# Fitting a nanobody to a helical patch of NreC

The surface this nanobody covers on NreC, an oxygen regulatory protein from Bacillota, is mostly helical. It mixes charged and polar side chains with exposed leucine.

Target sequence: MLFDPGVTVKIVKAFNSINNEKQDKVEKDNDKLELLTAREKEVAKLIATGKSNKEICNLLFLTEGTVKNYVTRILEKLELNSRTELAVFISKGDI

Starting nanobody: DVQLQASGGGSVQAGGSLRLSCVASQNISSFFGVGWYRQVPGSQRERVALIMDDRTSYAGSVEGRFTISRDNAKNSIYLQMNNLKPEDSAVYYCRAVTDPFYWGQGTQVTVSS

The two are predicted to dock like this:
């Protein structure tokens, strides 16, 4: 039993449009992520997993002031306004 | 508190140039970075340019046309805008990357076709 070729083409076009939008967003987000240093990526990943500043201090051997400075730098580079936005941003991306 | 005063905006024909200046109330060498943002009414502020970690970054829409620079001795941040387009019309704000931060008054740039 064969599918209608016209329906198949519409499904493929819709799928490709959705994938292209996702690819464009990923490319823009990846451009921002390249501004992060390796240490900043480590801090960002820990924030996305729900670690507190104190936990990050213990894991990375940093002071709370240094962790706050990293958060400030990360938020600026990624154009985000809050720790919550950062956690969401990292959870949706692949870093 | 950090205070920033942006100036140098104005009206210009498409293809023209403007140079924005921003004077900071604190020594800008102590900031993590410096940048320029712009906002059109009804939209979110958009980052235009950033200097951080001795690297520069530009929005794709302005790359090759805009140049960010800073002069630590004058506590000043600059944005040279060349080959201006009508879509560059916005209020421009400078930004110190520090905690806490302050959004002062911006400077209006209007580009007519």
């Amino acid at each position: 039993m064969l599918f209608d070729p016209g329906v198949t083409v519409k499904i493929v076009k819709a799928f490709n449009s959705i994938n292209n939008e996702k690819q464009d967003k990923v490319e823009k987000d990846n451009d921002k992520l390249e501004l992060l240093t390796a240490r900043e990526k480590e801090v960002a990943k820990l924030i996305a997993t729900g670690k507190s500043n104190k936990e990050i201090c213990n894991l990375l051997f940093l002071t709370e002031g240094t962790v706050k400075n990293y958060v400030t730098r990360i938020l600026e580079k990624l154009e985000l306004n809050s720790r919550t936005e950062l956690a969401v941003f990292i959870s949706k991306g692949d870093i | 508190d950090v205070q920033l005063q942006a100036s140098g905006g104005g009206s210009v024909q498409a293809g023209g140039s403007l140079r924005l200046s921003c004077v900071a109330s604190q020594n800008i060498s102590s900031f993590f970075g410096v940048g320029w943002y712009r906002q059109v009414p009804g939209s979110q502020r958009e980052r235009v340019a950033l200097i951080m970690d001795d690297r520069t970054s530009y929005a794709g829409s302005v790359e090759g046309r805009f140049t960010i620079s800073r002069d630590n001795a004058k506590n000043s941040i600059y944005l040279q805008m060349n080959n201006l387009k009508p879509e560059d019309s916005a209020v421009y704000y400078c930004r110190a990357v520090t905690d806490p931060f302050y959004w002062g008054q911006g400077t209006q740039v209007t580009v007519s076709s």

Numbering is sequential along each chain and follows no antibody scheme. All structures and binding outcomes here are computational estimates, and none has been measured.

At the start, the target's E76 takes a hydrogen bond from binder Y37 and a salt bridge from binder R95. Binder R47 pairs with target E79, and binder D53 with target R73 and K77. Each variant makes two swaps in the nanobody, always starting from the best design so far.

## The loops around the target helix

What happens with F32I in CDR1 and S57W in CDR2? F32 rests against target N69, T72 and R73, while S57 touches target L35.

Prediction: The pair is expected to enhance affinity, and both swaps carry forward. I32 and W57 keep the same partners, while binder R47 and L50 gain contact with target E76, and binder F101 with target T72. A smaller residue at 32 may let the binder settle closer, and tryptophan may cover the leucine better.

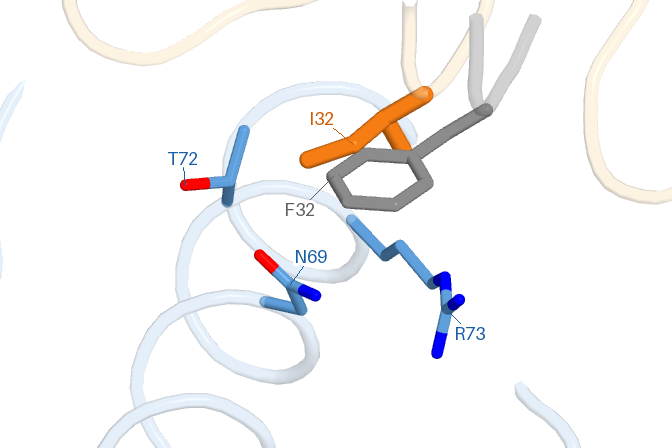
F32I, with the old side chain in gray, the new one in orange, and target N69, T72 and R73 in blue. Only one of the repeated predictions is pictured each time, with dashes for its possible hydrogen bonds; the discussion ignores those that don't recur across predictions.

How do D99Y and F101H in CDR3 fare? D99 grazes target T72, and F101 lies across T72, L75 and E76.

Prediction: This variant is predicted to bind more weakly. Y99 only brushes target K68 and T72, H101 has no lasting contact, and binder R47 loses its salt bridge to target E76. Histidine may be too polar to replace the phenyl ring.

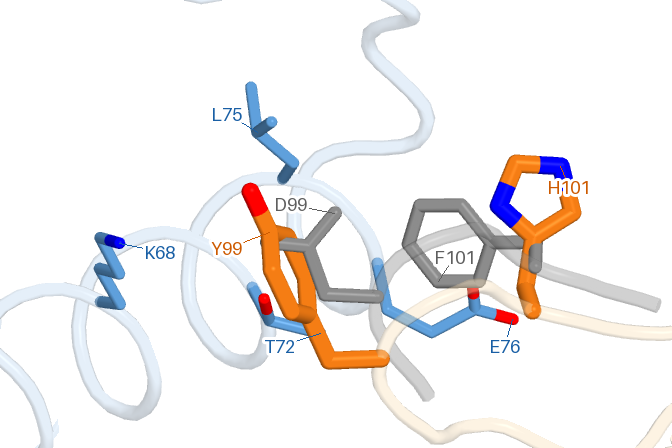
F101H and D99Y with target K68, T72, L75 and E76.

What follows from L50F and R95V? Both original residues touch target E76, with R95 also pairing with its charge.

Prediction: Affinity is expected to fall sharply, and no reliable pose emerges. Valine cannot balance the glutamate's charge, a plausible cause, though the larger F50 could also crowd it.

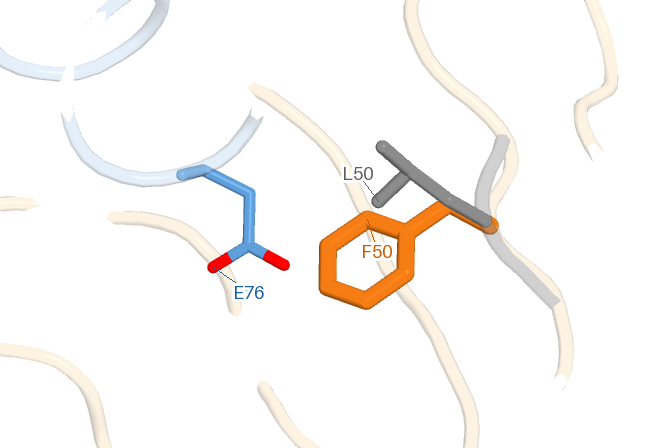
L50F overlaid on the earlier pose, beside target E76.

Suppose I32F accompanies M52Y? I32 contacts target N69, T72 and R73, and M52 spans target R73, E76 and K77.

Prediction: The combination is predicted to be very harmful, leaving the binder's placement uncertain. Flexible methionine may follow the target's long side chains better than a rigid ring does, and the return of F32 may add to the cost.

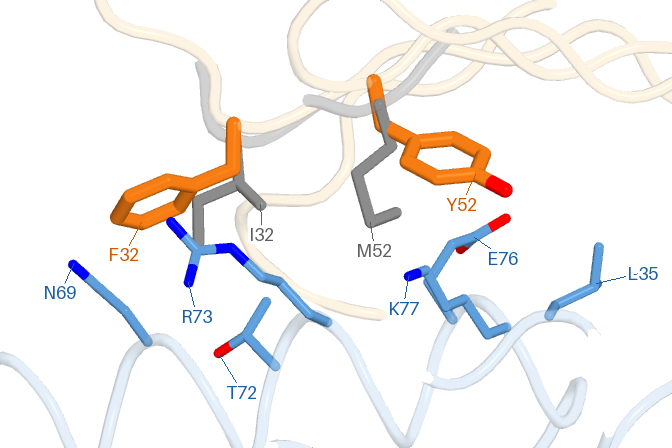
I32F and M52Y overlaid on the earlier pose, near target N69, T72, R73, E76 and K77.

What about I32T with F101Y? I32 meets target N69, T72 and R73, while F101 covers target T72, L75 and E76.

Prediction: These swaps are expected to reduce affinity. The pose shifts and neither new residue keeps a steady contact. Binder L50 and M52 leave target E76, while binder R55 reaches target E34 and L35. The added hydroxyls may suit these packing positions poorly.

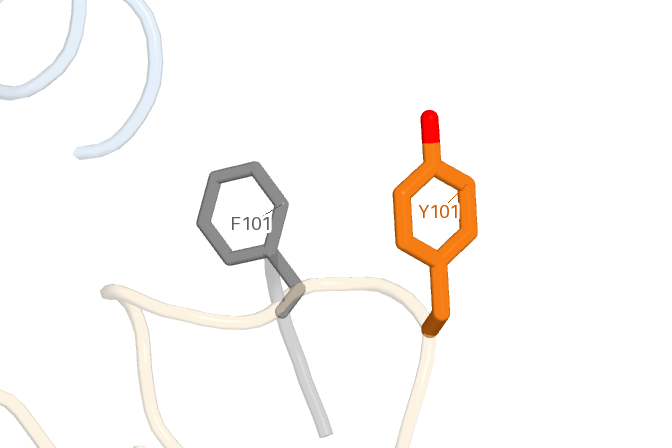
F101Y, with the old binder laid onto the new pose and no target residue near enough to draw.

## CDR2 and the target's L35, R73 and K77

What do R55L and P100N do? Neither original residue touches the target consistently.

Prediction: The variant is predicted to bind more tightly and becomes the best design so far. L55 now rests on target L35, although binder I32 loses target T72 and binder R47 loses its salt bridge to target E76. Hydrophobic contact between the leucines is a likely benefit. N100 stays off the target, but an effect on loop shape remains possible.

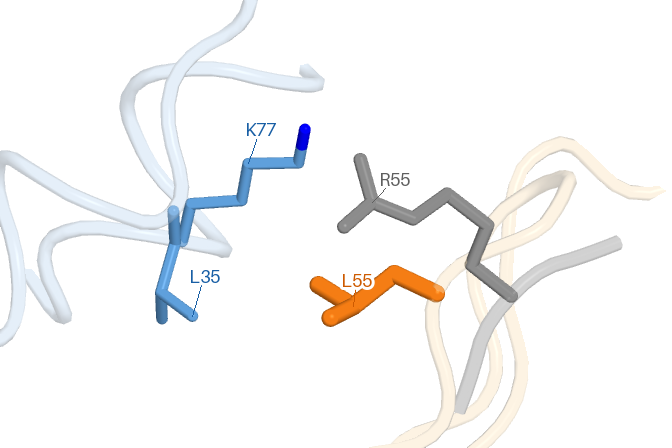
R55L with target L35 and K77.

How does the binder respond to M52F and F101G? M52 lies along target R73, E76 and K77, and F101 against target T72 and E76.

Prediction: Much weaker binding is expected, with no dependable pose. Glycine removes a packing side chain and may loosen CDR3, while a ring at 52 may fit poorly.

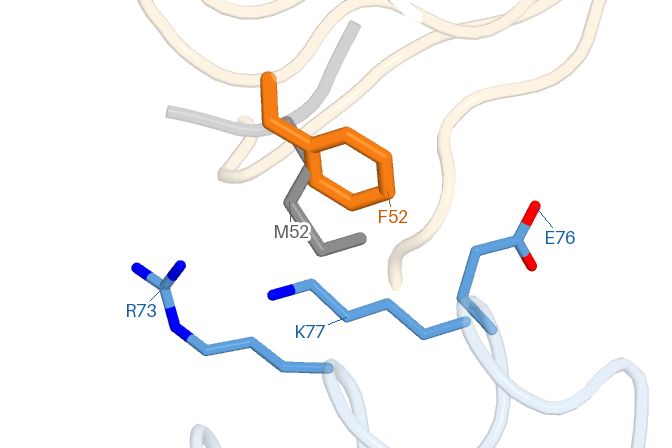
M52F overlaid on the earlier pose, with target R73, E76 and K77.

What comes of I32Y with D53G? I32 now touches target N69 and R73, and D53 forms a salt bridge with that arginine.

Prediction: The pair is predicted to be very harmful, and the complex has no convincing arrangement. Tyrosine may be too bulky at 32, while glycine removes a negative charge near the target's basic residues.

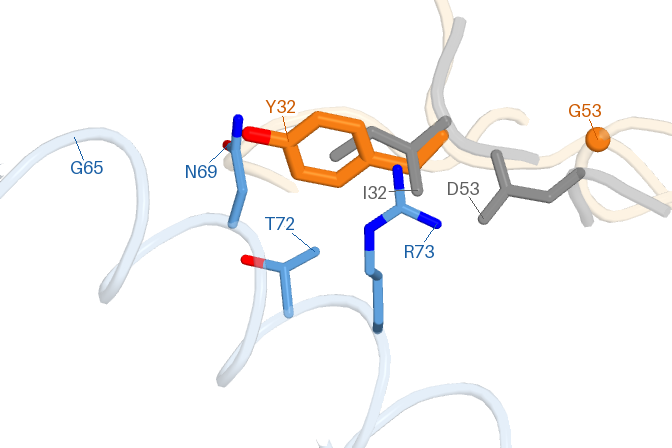
I32Y and D53G overlaid on the earlier pose, with target G65, N69, T72 and R73.

And if those same neighbors of target R73 undergo I32E and D53I?

Prediction: This is expected to reduce affinity greatly, again without a trustworthy pose. The acidic and hydrophobic side chains effectively trade places, which suggests that the location of a charge matters even when net charge is unchanged.

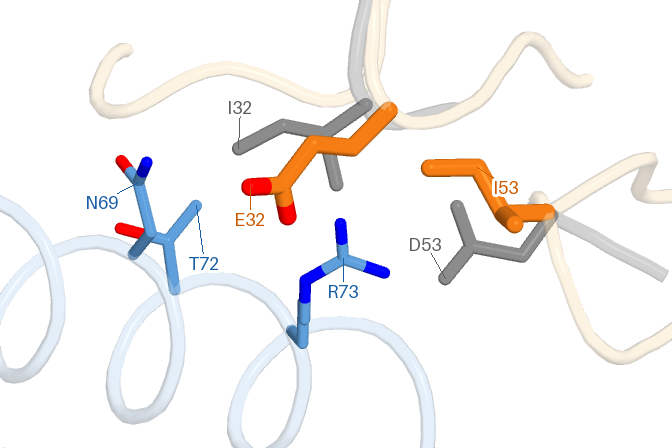
I32E and D53I overlaid on the earlier pose, with target N69, T72 and R73.

Where do L55F and F101M lead? L55 contacts target L35, and F101 contacts target T72 and E76.

Prediction: Binding is predicted to weaken. F55 reaches target L35 and K77, and binder I32 regains target T72, but M101 finds no steady partner. Losing the ring at 101 may outweigh the added contacts.

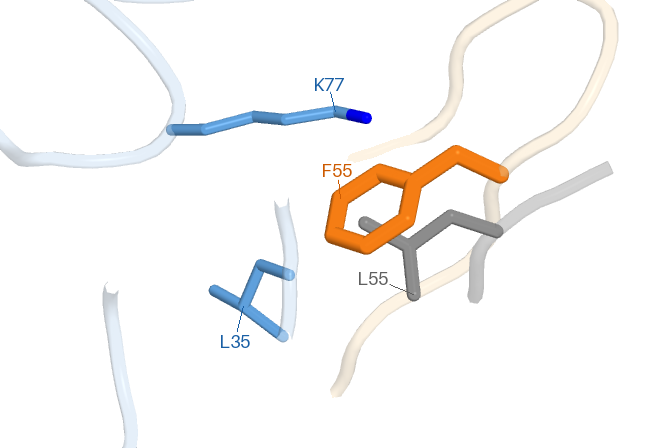
L55F with target L35 and K77.

What is the effect of M52E and T98N? M52 leans on target R73, E76 and K77, whereas T98 only skims target T72.

Prediction: A large loss of affinity is expected, and the binder cannot be placed reliably. Despite the two basic neighbors, glutamate at 52 may be repelled by target E76. The share due to T98N is unknown.

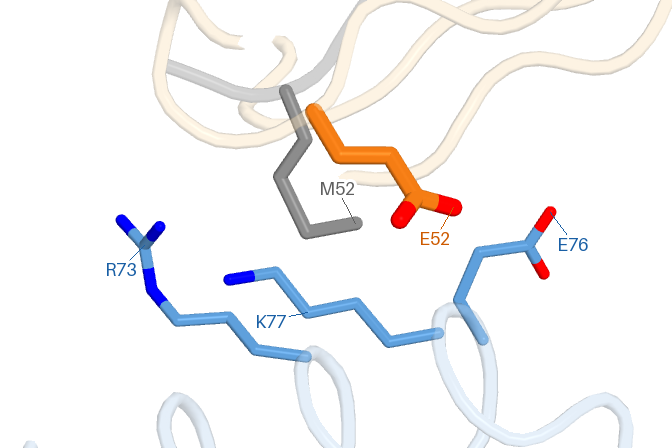
M52E overlaid on the earlier pose, with target R73, E76 and K77.

How about D54P and A59I in CDR2? Neither D54 nor A59 has a lasting target contact.

Prediction: The swaps are predicted to be helpful, and both join the best design so far. P54 grazes target R73, and I59 has no steady partner. Binder D53 trades its salt bridge with target R73 for a backbone hydrogen bond, while binder I32 and R47 gain packing against target T72 and K77, respectively. Proline may stiffen the loop in a useful shape, but the contacts do not settle the cause.

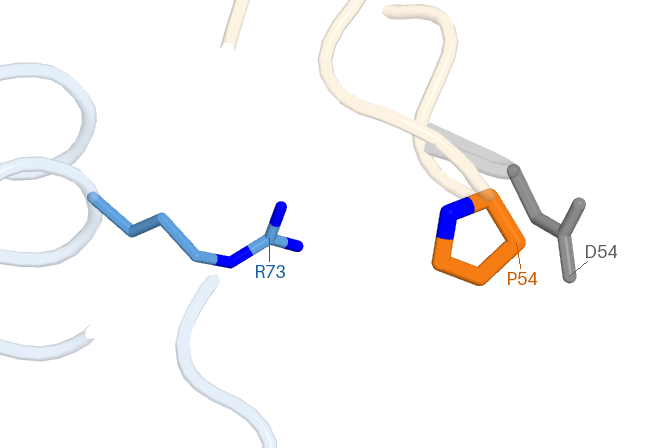
D54P beside target R73.

## Packing around the target's T72 and E76

What happens when I32F joins V97A? I32 sits against target N69, T72 and R73, and V97 against target E76.

Prediction: This variant is predicted to bind far more weakly. Both positions keep their partners, but binder Y37 loses its hydrogen bond to target E76, and binder R47 its packing against target K77. More bulk at one position and less at the other may disturb the fit.

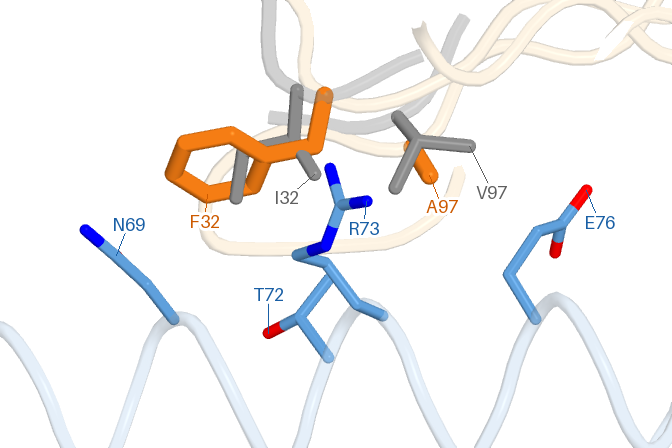
I32F and V97A with target N69, T72, R73 and E76.

What if I32F comes with L50I instead? I32 has the same partners, and L50 lightly touches target E76.

Prediction: Affinity is again expected to drop steeply. F32 contacts target N69 and T72 and makes a backbone hydrogen bond with R73, I50 still grazes target E76, and binder R47 stops packing against target K77. These small changes explain little, though the recurring losses with F32 suggest that isoleucine fits better.

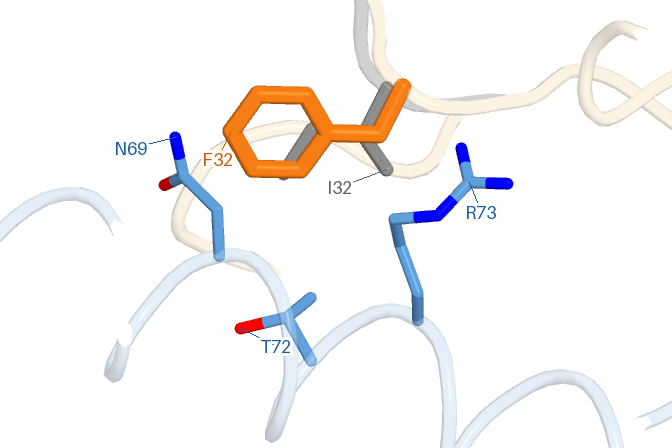
I32F with target N69, T72 and R73.

How do I32P and F101Y play out? I32 covers target N69, T72 and R73, and F101 covers target T72, L75 and E76.

Prediction: Together they are predicted to be very harmful, with no clear bound position. Proline may distort CDR1, and tyrosine's hydroxyl may be hard to accommodate at 101.

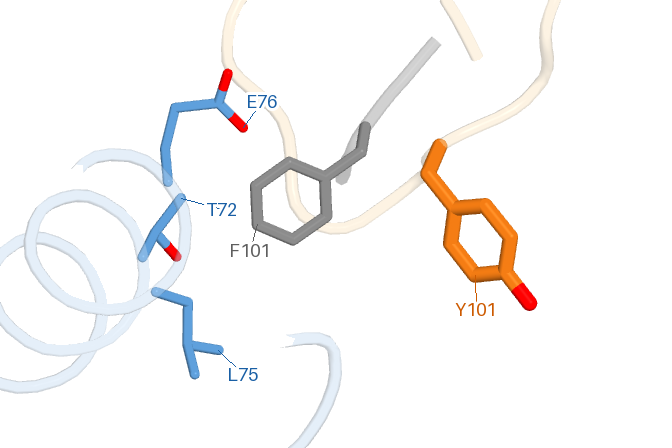
F101Y overlaid on the earlier pose, with target T72, L75 and E76.

What results from M52R with F101I? M52 touches target R73, E76 and K77, while F101 meets target T72, L75 and E76.

Prediction: The swaps are expected to reduce affinity severely, and the pose is unresolved. Arginine may be repelled by target R73 and K77, and isoleucine may lack the reach of the ring.

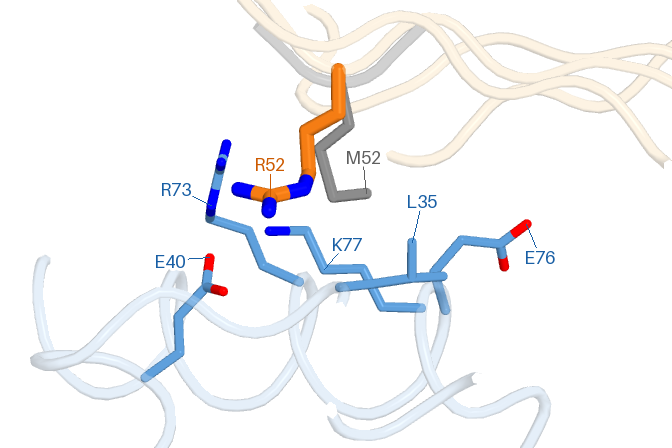
M52R overlaid on the earlier pose, with target L35, E40, R73, E76 and K77.

What about L50I with F101M? L50 brushes target E76, and F101 rests on target T72, L75 and E76.

Prediction: Weaker binding is predicted. I50 has no steady contact, M101 only skims target T72 and E76, and binder R47 loses its packing against target K77. Both variants containing F101M lose ground, suggesting that hydrophobicity alone is not enough at 101.

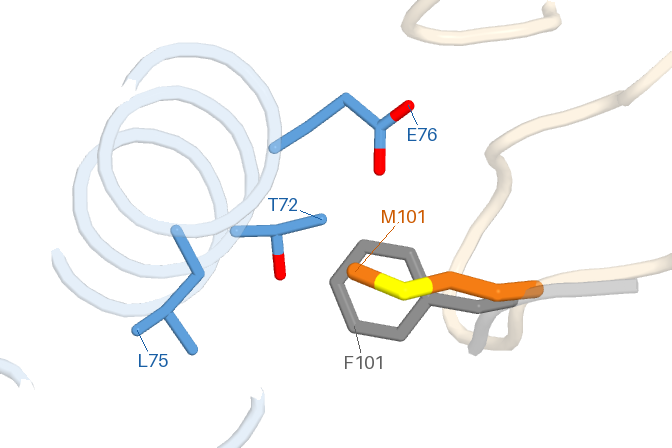
F101M with target T72, L75 and E76.

What follows from R95I and T98R? R95 lies against target E76 in a salt bridge, while T98 just reaches target T72.

Prediction: The variant is predicted to bind much more weakly and lacks a credible pose. As with R95V, the glutamate loses a charge partner, and an arginine farther along the loop apparently cannot stand in.

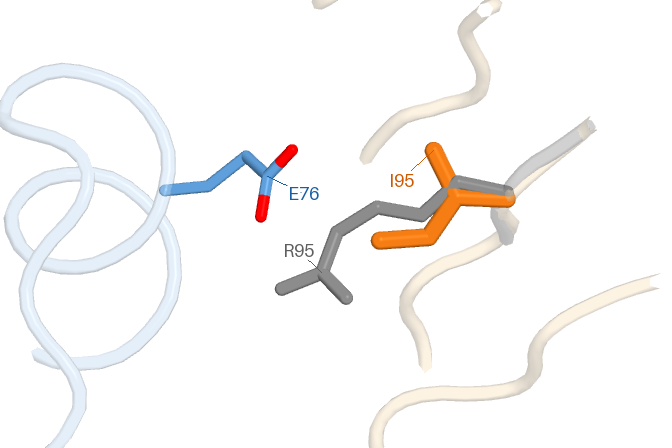
R95I overlaid on the earlier pose, beside target E76.

How do W57L and V97Y fare? W57 contacts target L35, and V97 contacts target E76.

Prediction: They are expected to reduce affinity greatly, with no well-defined complex. Tyrosine may crowd the glutamate's surroundings, while leucine may cover target L35 less fully.

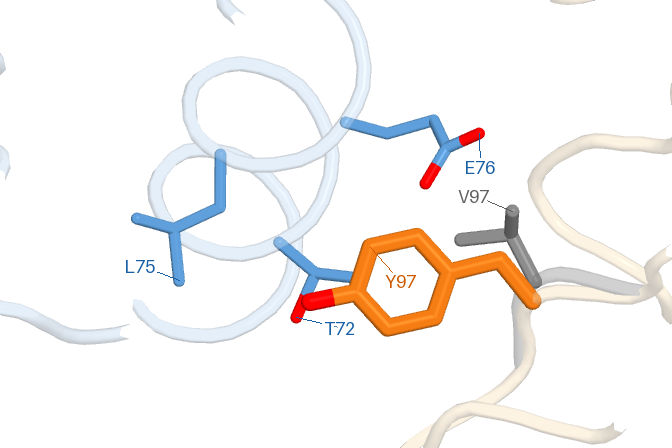
V97Y overlaid on the earlier pose, with target T72, L75 and E76.

## The whole interface

The overall best design carries F32I, D54P, R55L, S57W, A59I and P100N, and is predicted to bind far more tightly than the starting nanobody.

Final sequence: DVQLQASGGGSVQAGGSLRLSCVASQNISSFIGVGWYRQVPGSQRERVALIMDPLTWYIGSVEGRFTISRDNAKNSIYLQMNNLKPEDSAVYYCRAVTDNFYWGQGTQVTVSS

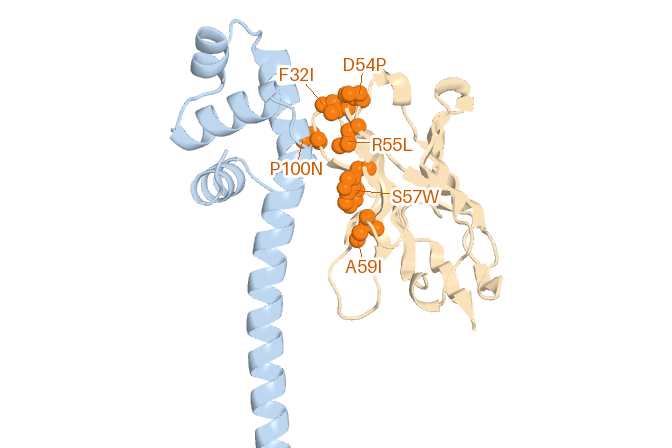
The final complex, with the target in pale blue, the binder in pale orange, and side chains that differ from the start as orange spheres.

Because the swaps come in pairs, preferences at single positions are inferences. The predictions favor a binder that surrounds target E76 with a positive charge from R95, a hydrogen bond from Y37 and compact packing from V97. Binder R47 adds a salt bridge to target E79 and hydrogen bonds to the nearby backbone.

Around this polar center, they favor hydrophobic side chains of particular shapes: isoleucine at 32 against target N69, T72 and R73, flexible methionine at 52 along target R73, E76 and K77, and phenylalanine at 101 over target T72, L75 and E76. Binder L55 and W57 cover target L35, while binder D53 and P54 sit by target R73.

The predictions argue against removing the binder's R95 or D53, putting rings or charges at 32 or 52, resizing V97, or replacing F101, even with a similar side chain.